Reading an antibody interface on a bacterial cupin, one swap at a time

1. The surface in question is a patch of strands and short loops on a cupin, a small beta-barrel protein, from Betaproteobacteria. It is studded with glutamates, has a few lysines and arginines among them, and offers leucines and aromatic rings between the charges. The binder is an antibody Fv, a heavy-chain and a light-chain variable domain. Every structure and outcome below is computed by a model, and none has been tested in the laboratory.

Target sequence: MSMHLMTIPPGAKSEPHYHVGYETGIYVLVGKVLTRWGAKLENEVISEAGEFLFIPAGVPHEAINLSTTEAARAVVARNHPAEQDQIQPYVAE
Starting binder sequence: VH: EVQLVESGGGLVKPGGSLRLSCAASGFSFDKYKMHWVRQAPGKGLEWVSSIFILGDRTYYADSVKGRFTISRDNSGNSLFLQMNSLRVEDTAVYYCAREGYKRYSTDVAFGLDNWGQGTLVTVSS VL: QSVLTQTPSASGTPGQRVTISCSGSRSLIGGNDMYWFQQFPGAAPQLLIYRDDDRPSGVPARFSGSKSDTSASLAISGLRSEDEAHYYCAAKDSILGRYVFGGGTKVTVL

The two are predicted to dock like this:
Amino acid sequence: MSMHLMTIPPGAKSEPHYHVGYETGIYVLVGKVLTRWGAKLENEVISEAGEFLFIPAGVPHEAINLSTTEAARAVVARNHPAEQDQIQPYVAE
Amino acid sequence: EVQLVESGGGLVKPGGSLRLSCAASGFSFDKYKMHWVRQAPGKGLEWVSSIFILGDRTYYADSVKGRFTISRDNSGNSLFLQMNSLRVEDTAVYYCAREGYKRYSTDVAFGLDNWGQGTLVTVSS
Amino acid sequence: QSVLTQTPSASGTPGQRVTISCSGSRSLIGGNDMYWFQQFPGAAPQLLIYRDDDRPSGVPARFSGSKSDTSASLAISGLRSEDEAHYYCAAKDSILGRYVFGGGTKVTVL
């Protein structure tokens, strides 16, 4: 299992991707993050400071920091010690 | 507590235009995907359009595509439907509806968990 | 084309169990979450069942949902006169992010 701090710069968004063979737990420390998920990124959820988010393995998603002036920070936990080698890009149809 | 109030319906001739509004209160409107659903008199429910939280993605039923435009004003807690080139078959009660979600998970959606009371659009010559 | 088919009517006497069916393709029903809505005359629809068989807060336990790959069902146990309404099934089509509604079933309490 791994845990680390993640920072999403103001106005930044990740590229769509999914995690191969592991699950991800997120606890937002600061900020407001929009996550879009599903095969067409058709679902949306907003997570704010003090909230948790669970992302199953194999679920396509992208994250968007909703602030243009403040970074978002979160604790990220994964049930895989080498998770960075198991991220796959996803092209939404 | 959660309230959605539609307005802007009325009588219009074929080919005319109307703009519907939906005023939201009692919840954080800017955190919810929104929909329009209509019901012709004596008929069933028909999904019309949806708009994402940021307003950057929109979807339409084939029957209205190219004629209707959904939009939102998140700071003003309002949802809109611009209806152009109206046809008799567009006659219906138009509902705005909120798509709810279960907190803390990306695998559960509540669906259309709150609806307004509707506004009647009548298209008649 | 995505279609959900409901029988147009069902009836029962107070205290009976009434079951409403909704049929469609495996990809539409088996592949998506199913929802049920209740609509009283002159009123807006209300969410009754989500995610196939879950009830929102405030919906009585006598309403229950179930599904298979090509069919969804709503059961009303202990039927009451206030249950007389139209009932609609719906699927959220994840490919297009839209809802598909069934044609509705009018439940009459005799």

Residue numbers simply count along each chain as shown. In the starting model, the heavy chain does most of the work. Heavy-chain K31 pairs with target E48, D30 with K32, D56 with R36 and R103 with E51. Heavy-chain L54 rests against target L34 and L66, while Y104 and T106 lie along the strand holding F52, L53 and F54. The light chain adds K92, hydrogen-bonded to target N43, and S94, beside E42. Each trial makes one swap in the best design so far, called the baseline. Try to guess each answer before reading on.

Trial 1. Light-chain D53, in CDR-L2, has no lasting contact with the target. Quick sanity check on light-chain D53S: is it a predicted gain, loss or wash? A predicted wash. S53 makes no lasting contact either, so removing a negative charge here probably matters little because the residue sits away from the interface. The baseline stays as it was.

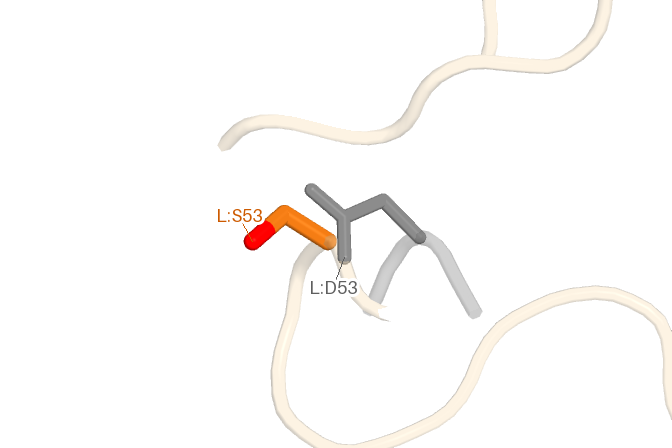
Close-up of light-chain D53S, with the old side chain gray and the new one orange; target residues are blue in these views, but none is close enough to be drawn here. Here and below, any dashes link polar atoms that lie close in one sampled model; some don't hold up in repeat predictions, and the text doesn't count them.

Trial 2. Heavy-chain T106, in CDR-H3, rests against target W37 and L53. It also hydrogen-bonds to the backbone of F54 through both its own backbone and its side chain. Would you classify the predicted effect of heavy-chain T106R on binding as increased, decreased or unchanged? Increased, by the model's reckoning. R106 now lies against F54 and the listed hydrogen bonds are gone, as is the backbone one from heavy-chain Y104 to F54. Heavy-chain R103 gains contact with E51. The contact list is no richer overall, so it does not explain the gain. T106R joins the baseline.

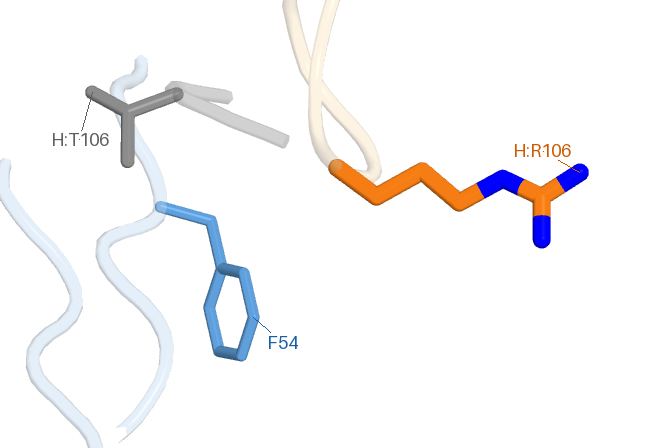
Close-up of heavy-chain T106R, the old binder laid onto the new pose, with target residue F54 drawn.

Trial 3. Heavy-chain R57, in CDR-H2, forms a salt bridge with target E62 and its side chain hydrogen-bonds to the backbone of L41, though it also sits near the like-charged R36. Suppose you need a binder at least as good as the baseline: is heavy-chain R57L predicted to clear that bar? No, it is expected to fall short. L57 keeps only a marginal contact with R36. The likely reason is that leucine has neither the charge nor the polarity to replace the lost salt bridge and hydrogen bond. R57 stays.

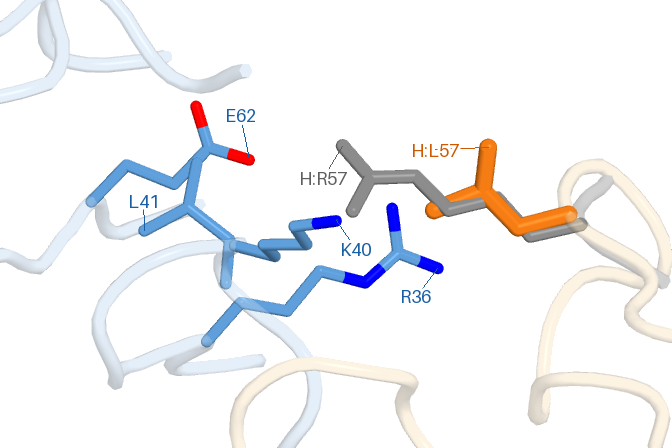
Close-up of heavy-chain R57L, with target residues R36, K40, L41 and E62 drawn.

Trial 4. Heavy-chain K33, in CDR-H1, uses its side chain to hydrogen-bond to the backbone of target E42. Is heavy-chain K33R predicted to disrupt the binder's association with the target? No, association is predicted to be essentially unaffected. R33 keeps that hydrogen bond and adds a salt bridge with E44, and heavy-chain K31 gains contact with E48. Against that, light-chain K92 loses its hydrogen bond to N43. Since the positive charge is kept, a similar result is plausible. The swap is not carried forward.

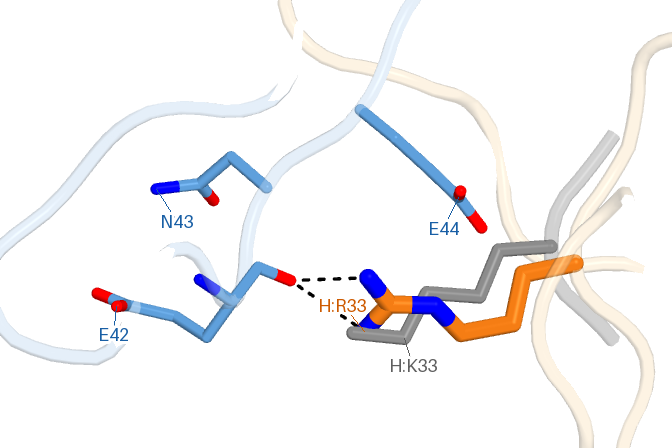
Close-up of heavy-chain K33R, with target residues E42, N43 and E44 drawn.

Trial 5. Heavy-chain Y104, in CDR-H3, lays its ring against target F52. Quick sanity check on heavy-chain Y104F: predicted gain, loss or wash? A wash, as modelled. F104 makes the same contact with F52. The two side chains differ only by a hydroxyl, and the aromatic ring is probably what counts here. The baseline keeps Y104.

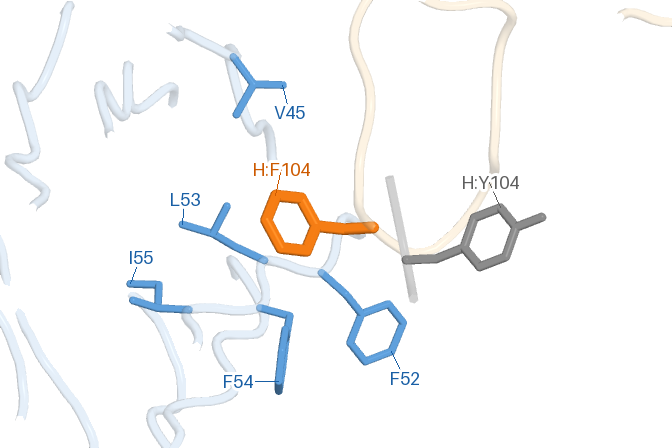
Close-up of heavy-chain Y104F, with target residues V45, F52, L53, F54 and I55 drawn.

Trial 6. Light-chain S94, in CDR-L3, has only a glancing contact with target K40 in the current baseline. Would you classify the predicted effect of light-chain S94Y on binding as increased, decreased or unchanged? Decreased, according to the model. Y94 trades one glancing contact for another, now with E42, while heavy-chain K31 gains contact with E48. None of this accounts for the drop. Tyrosine's much larger size may simply be hard to accommodate. S94 stays.

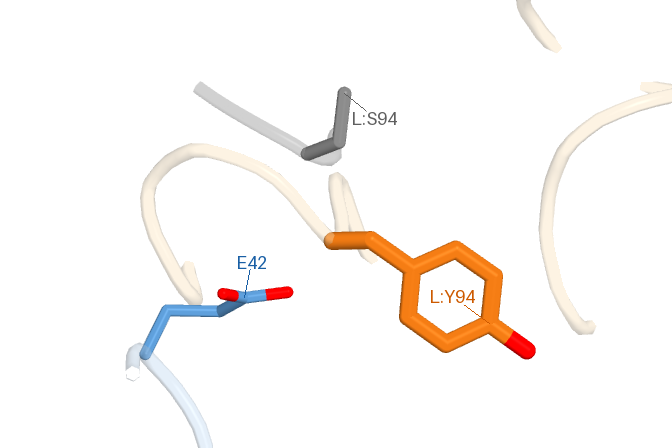
Close-up of light-chain S94Y, with target residue E42 drawn.

Trial 7. Light-chain K92, also in CDR-L3, hydrogen-bonds to target N43. You need a binder at least as good as the baseline: is light-chain K92R predicted to clear that bar? Yes, and it is predicted to surpass it by a wide margin. R92 keeps the hydrogen bond to N43, so the listed differences lie elsewhere, all on the heavy chain. R103 gains a hydrogen bond to the backbone of F52, R106 gains a salt bridge with E23, and F110 comes to rest on W37. These may contribute to the gain, but how the swap brings them about is not clear from the contacts. K92R joins the baseline.

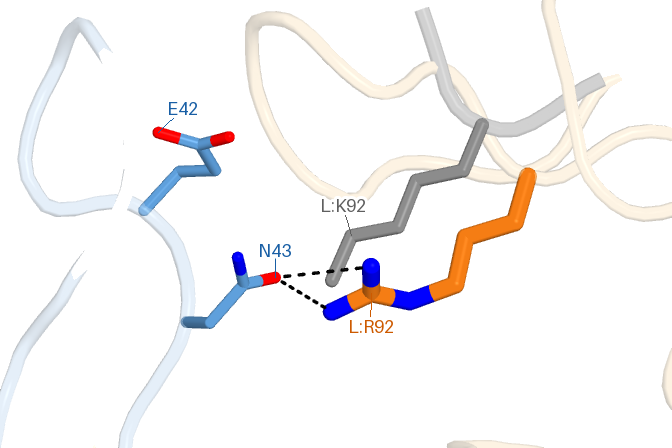
Close-up of light-chain K92R, with target residues E42 and N43 drawn.

Trial 8. Heavy-chain L54, in CDR-H2, sits against target L34, one greasy side chain on another. Is heavy-chain L54R predicted to disrupt the binder's association with the target? Yes, association is predicted to be strongly disrupted. R54 still touches L34 and reaches L66 as well, so contact is not what is missing. More likely, a charged side chain is a poor partner for two leucines. L54 stays.

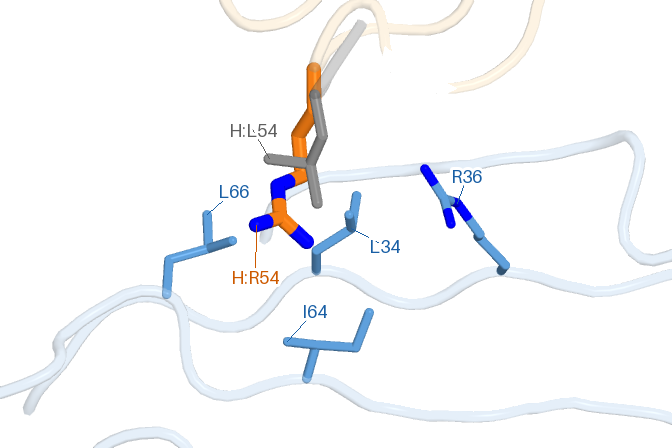
Close-up of heavy-chain L54R, with target residues L34, R36, I64 and L66 drawn.

Trial 9. Back to heavy-chain position 106, where the baseline's R106 now forms a salt bridge with target E23 and rests on F54. Quick sanity check on heavy-chain R106L: predicted gain, loss or wash? A predicted loss. That may surprise you, because L106 touches T35, W37, L53, I55, P56 and H61, and regains a backbone hydrogen bond with F54. Yet the salt bridge with E23 goes, and heavy-chain R103 drops its contacts with I46, S47 and E51. New contacts from D30, K31 and Y104 do not make up the difference. The lost charge pairing is a likely part of the cause. R106 stays.

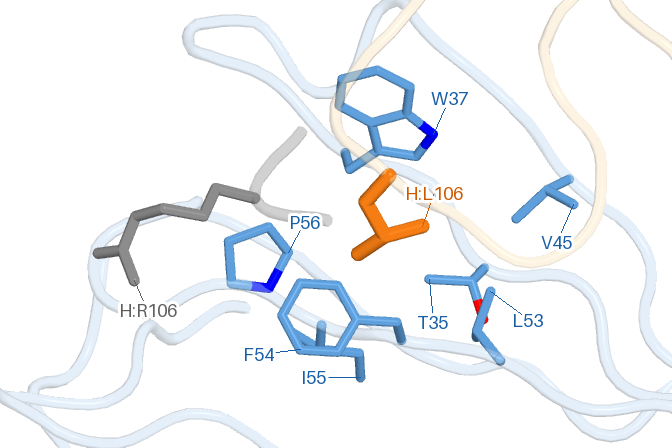
Close-up of heavy-chain R106L, the old binder laid onto the new pose, with target residues T35, W37, V45, L53, F54, I55 and P56 drawn.

Trial 10. The same R106, with the same partners E23 and F54, now meets a small polar replacement. Would you classify the predicted effect of heavy-chain R106S on binding as increased, decreased or unchanged? Decreased, and by a large predicted amount. S106 only grazes F54 and has no salt bridge. Serine is both short and uncharged, so it probably cannot stand in for either of arginine's contacts. R106 stays.

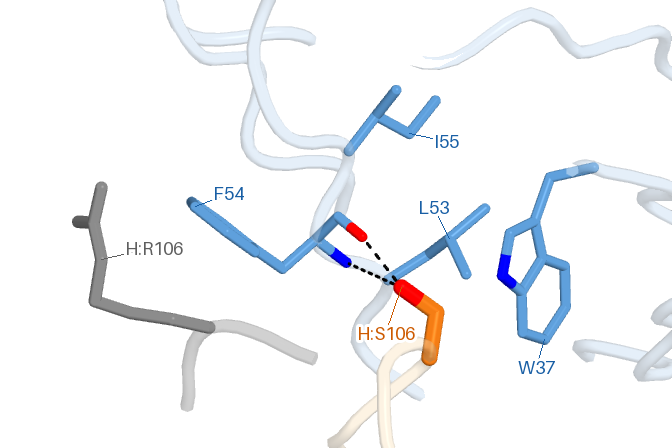
Close-up of heavy-chain R106S, the old binder laid onto the new pose, with target residues W37, L53, F54 and I55 drawn.

Trial 11. Heavy-chain K31, in CDR-H1, forms a salt bridge with target E48 and lies against I46. You need a binder at least as good as the baseline: is heavy-chain K31R predicted to clear that bar? Yes, it is predicted to match it, more or less. R31 keeps the salt bridge and the contact with I46, and touches E48 a little more broadly. Both side chains carry the positive charge that suits a glutamate, which probably explains the similarity. The baseline keeps K31.

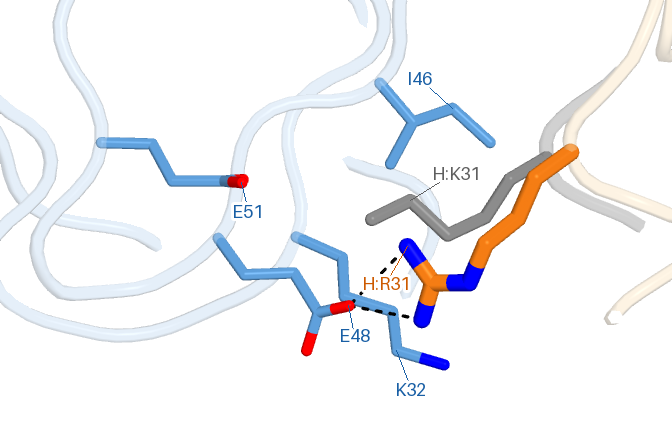
Close-up of heavy-chain K31R, with target residues K32, I46, E48 and E51 drawn.

Trial 12. Light-chain G97, in CDR-L3, just brushes target E42. Is light-chain G97V predicted to disrupt the binder's association with the target? No, association is predicted to be promoted. V97 settles against both K40 and E42. Heavy-chain K33 gains contact with E44 and light-chain S94 with E42, while light-chain I95 gives up its contact with K40. Glycine has no side chain to offer, so the added bulk of valine is a likely source of the gain. G97V joins the baseline.

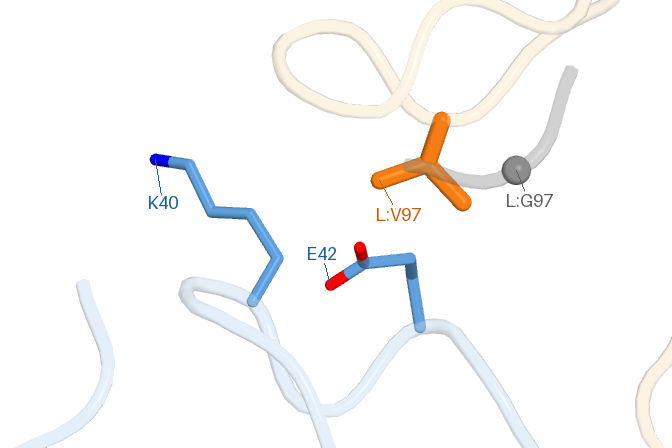
Close-up of light-chain G97V, the old binder laid onto the new pose, with target residues K40 and E42 drawn.

Trial 13. Heavy-chain I53, in CDR-H2, lies against target E44 and I46, and its backbone hydrogen-bonds to E44. Quick sanity check on heavy-chain I53F: predicted gain, loss or wash? A loss, the model predicts. F53 keeps the backbone hydrogen bond and touches more of the target, adding L34 and V45. Elsewhere on the heavy chain, though, K33 loses E44, R103 loses its contact with S47, and R106 loses its salt bridge with E23. The bulkier ring may cost more around it than it earns. I53 stays.

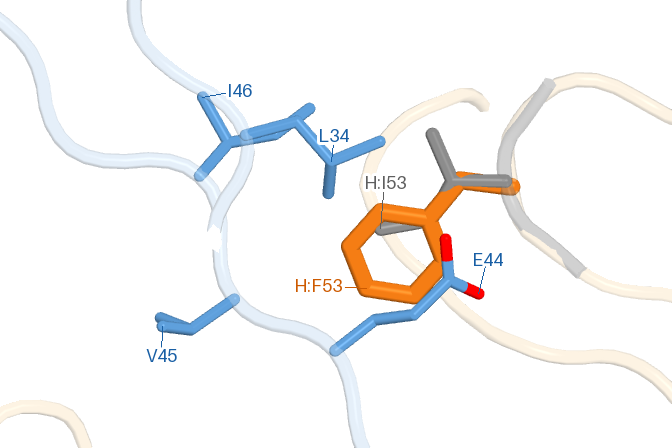
Close-up of heavy-chain I53F, with target residues L34, E44, V45 and I46 drawn.

Trial 14. Heavy-chain R103, in CDR-H3, is a busy residue: it forms a salt bridge with target E51, and its side chain hydrogen-bonds to S47 and to the backbone of I46 and F52. Would you classify the predicted effect of heavy-chain R103G on binding as increased, decreased or unchanged? Decreased, in the model's view. G103 holds nothing on the target. R106 also loses E23, and V108 and F110 lose W37, while Y104 gains F52. Glycine has no side chain with which to replace arginine's charge and hydrogen bonds, which probably explains the drop. R103 stays.

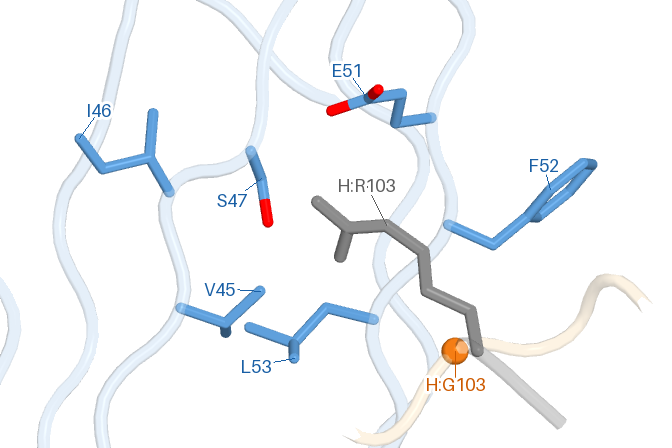
Close-up of heavy-chain R103G, with target residues V45, I46, S47, E51, F52 and L53 drawn.

Trial 15. Heavy-chain R57 returns, its side chain now hydrogen-bonded to the backbone of target K40 and L41, still near R36. You need a binder at least as good as the baseline: is heavy-chain R57K predicted to clear that bar? Yes, it is predicted to draw roughly level. K57 keeps the hydrogen bond to the backbone of K40 but not the one to L41, and the backbone of light-chain I95 gains one to K40. Lysine is also long, polar and positive, which may be enough here. The baseline keeps R57.

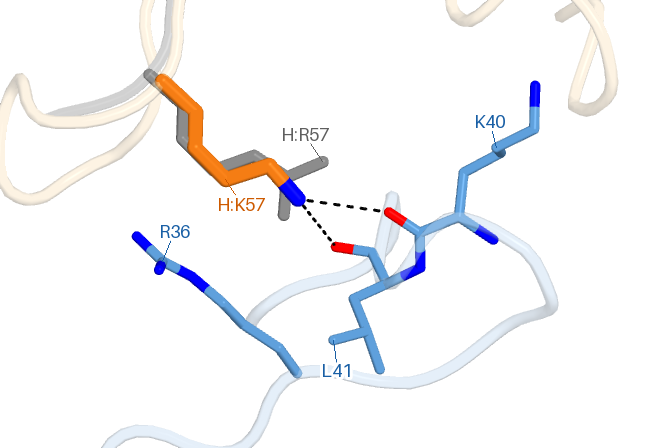
Close-up of heavy-chain R57K, with target residues R36, K40 and L41 drawn.

Trial 16. Light-chain S94 now rests against target E42. Is light-chain S94D predicted to disrupt the binder's association with the target? No, association is predicted to be about the same. D94 still touches E42, although two negative charges now sit close together. One might expect that repulsion to hurt, and the contacts do not show why it doesn't. The baseline keeps S94.

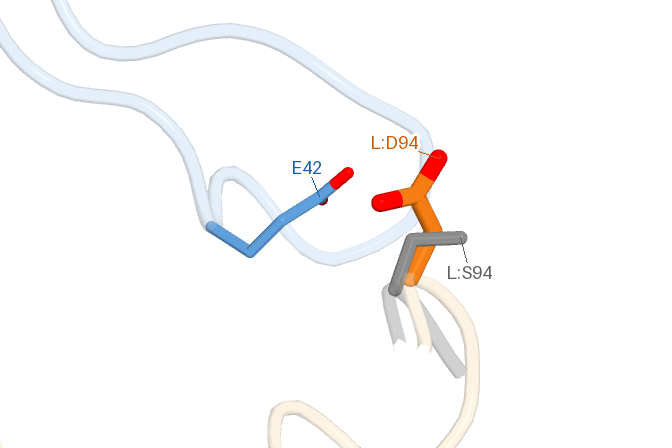
Close-up of light-chain S94D, with target residue E42 drawn.

Trial 17. Heavy-chain R103 once more, with its salt bridge to target E51 and its hydrogen bonds to S47 and to the backbone of I46 and F52. Quick sanity check on heavy-chain R103A: predicted gain, loss or wash? A predicted loss. A103 has no lasting hold on the target, R106 loses E23, and F110 loses W37 and N43. Alanine's small, nonpolar side chain probably cannot replace what arginine does. R103 stays.

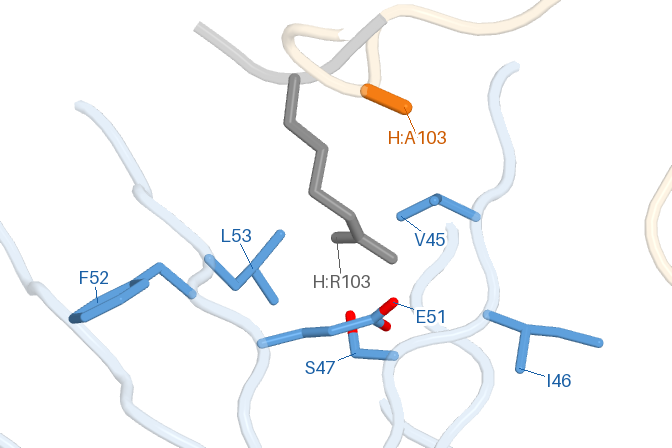
Close-up of heavy-chain R103A, with target residues V45, I46, S47, E51, F52 and L53 drawn.

The best design is therefore the baseline set in trial 12, which carries heavy-chain T106R and light-chain K92R/G97V. It is predicted to bind far better than the starting design.

Final binder sequence: VH: EVQLVESGGGLVKPGGSLRLSCAASGFSFDKYKMHWVRQAPGKGLEWVSSIFILGDRTYYADSVKGRFTISRDNSGNSLFLQMNSLRVEDTAVYYCAREGYKRYSRDVAFGLDNWGQGTLVTVSS VL: QSVLTQTPSASGTPGQRVTISCSGSRSLIGGNDMYWFQQFPGAAPQLLIYRDDDRPSGVPARFSGSKSDTSASLAISGLRSEDEAHYYCAARDSILVRYVFGGGTKVTVL

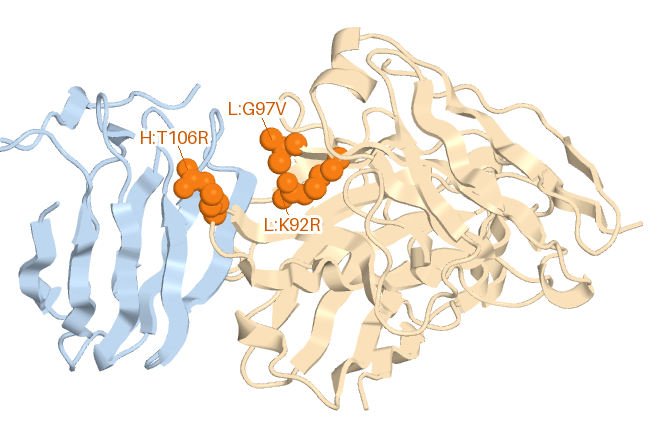
The whole final complex, target pale blue and binder pale orange, with the side chains that differ from the start shown as orange spheres.

What does this target want from a binder? Above all, the predictions favor positive side chains set among its glutamates. At heavy-chain 106, arginine is preferred to threonine, leucine and serine, and in the final model it meets E23 and F54. At heavy-chain 103, arginine reaches E51, S47 and nearby backbone, and both glycine and alanine are predicted to be worse. Heavy-chain 31 and 33 accept lysine or arginine about equally, facing E48 and the E42 to E44 stretch. Heavy-chain 57 also accepts either, but not leucine, so a long, polar, positive side chain looks right there. Light-chain 92 is pickier: arginine is strongly favored over lysine, even though both hydrogen-bond to N43.

Elsewhere, shape and greasiness seem to matter more. Heavy-chain 54 favors leucine against L34 and L66, with arginine a costly choice. Heavy-chain 53 favors isoleucine over the larger phenylalanine. Heavy-chain 104 takes tyrosine or phenylalanine, so a ring beside F52 appears sufficient. Light-chain 97 gains from valine against K40 and E42, where glycine offers little. Light-chain 94 tolerates serine or aspartate but not tyrosine, which hints at a preference for something small. Light-chain 53 sits off the interface, and the one swap tried there changes little.

So the predictions advise against removing the arginines at heavy-chain 103 and 106, against placing a charge on the leucine patch, and against forcing large rings into heavy-chain 53 or light-chain 94. They also carry a caution: more contacts do not guarantee a better predicted binder, as heavy-chain R106L and I53F both show.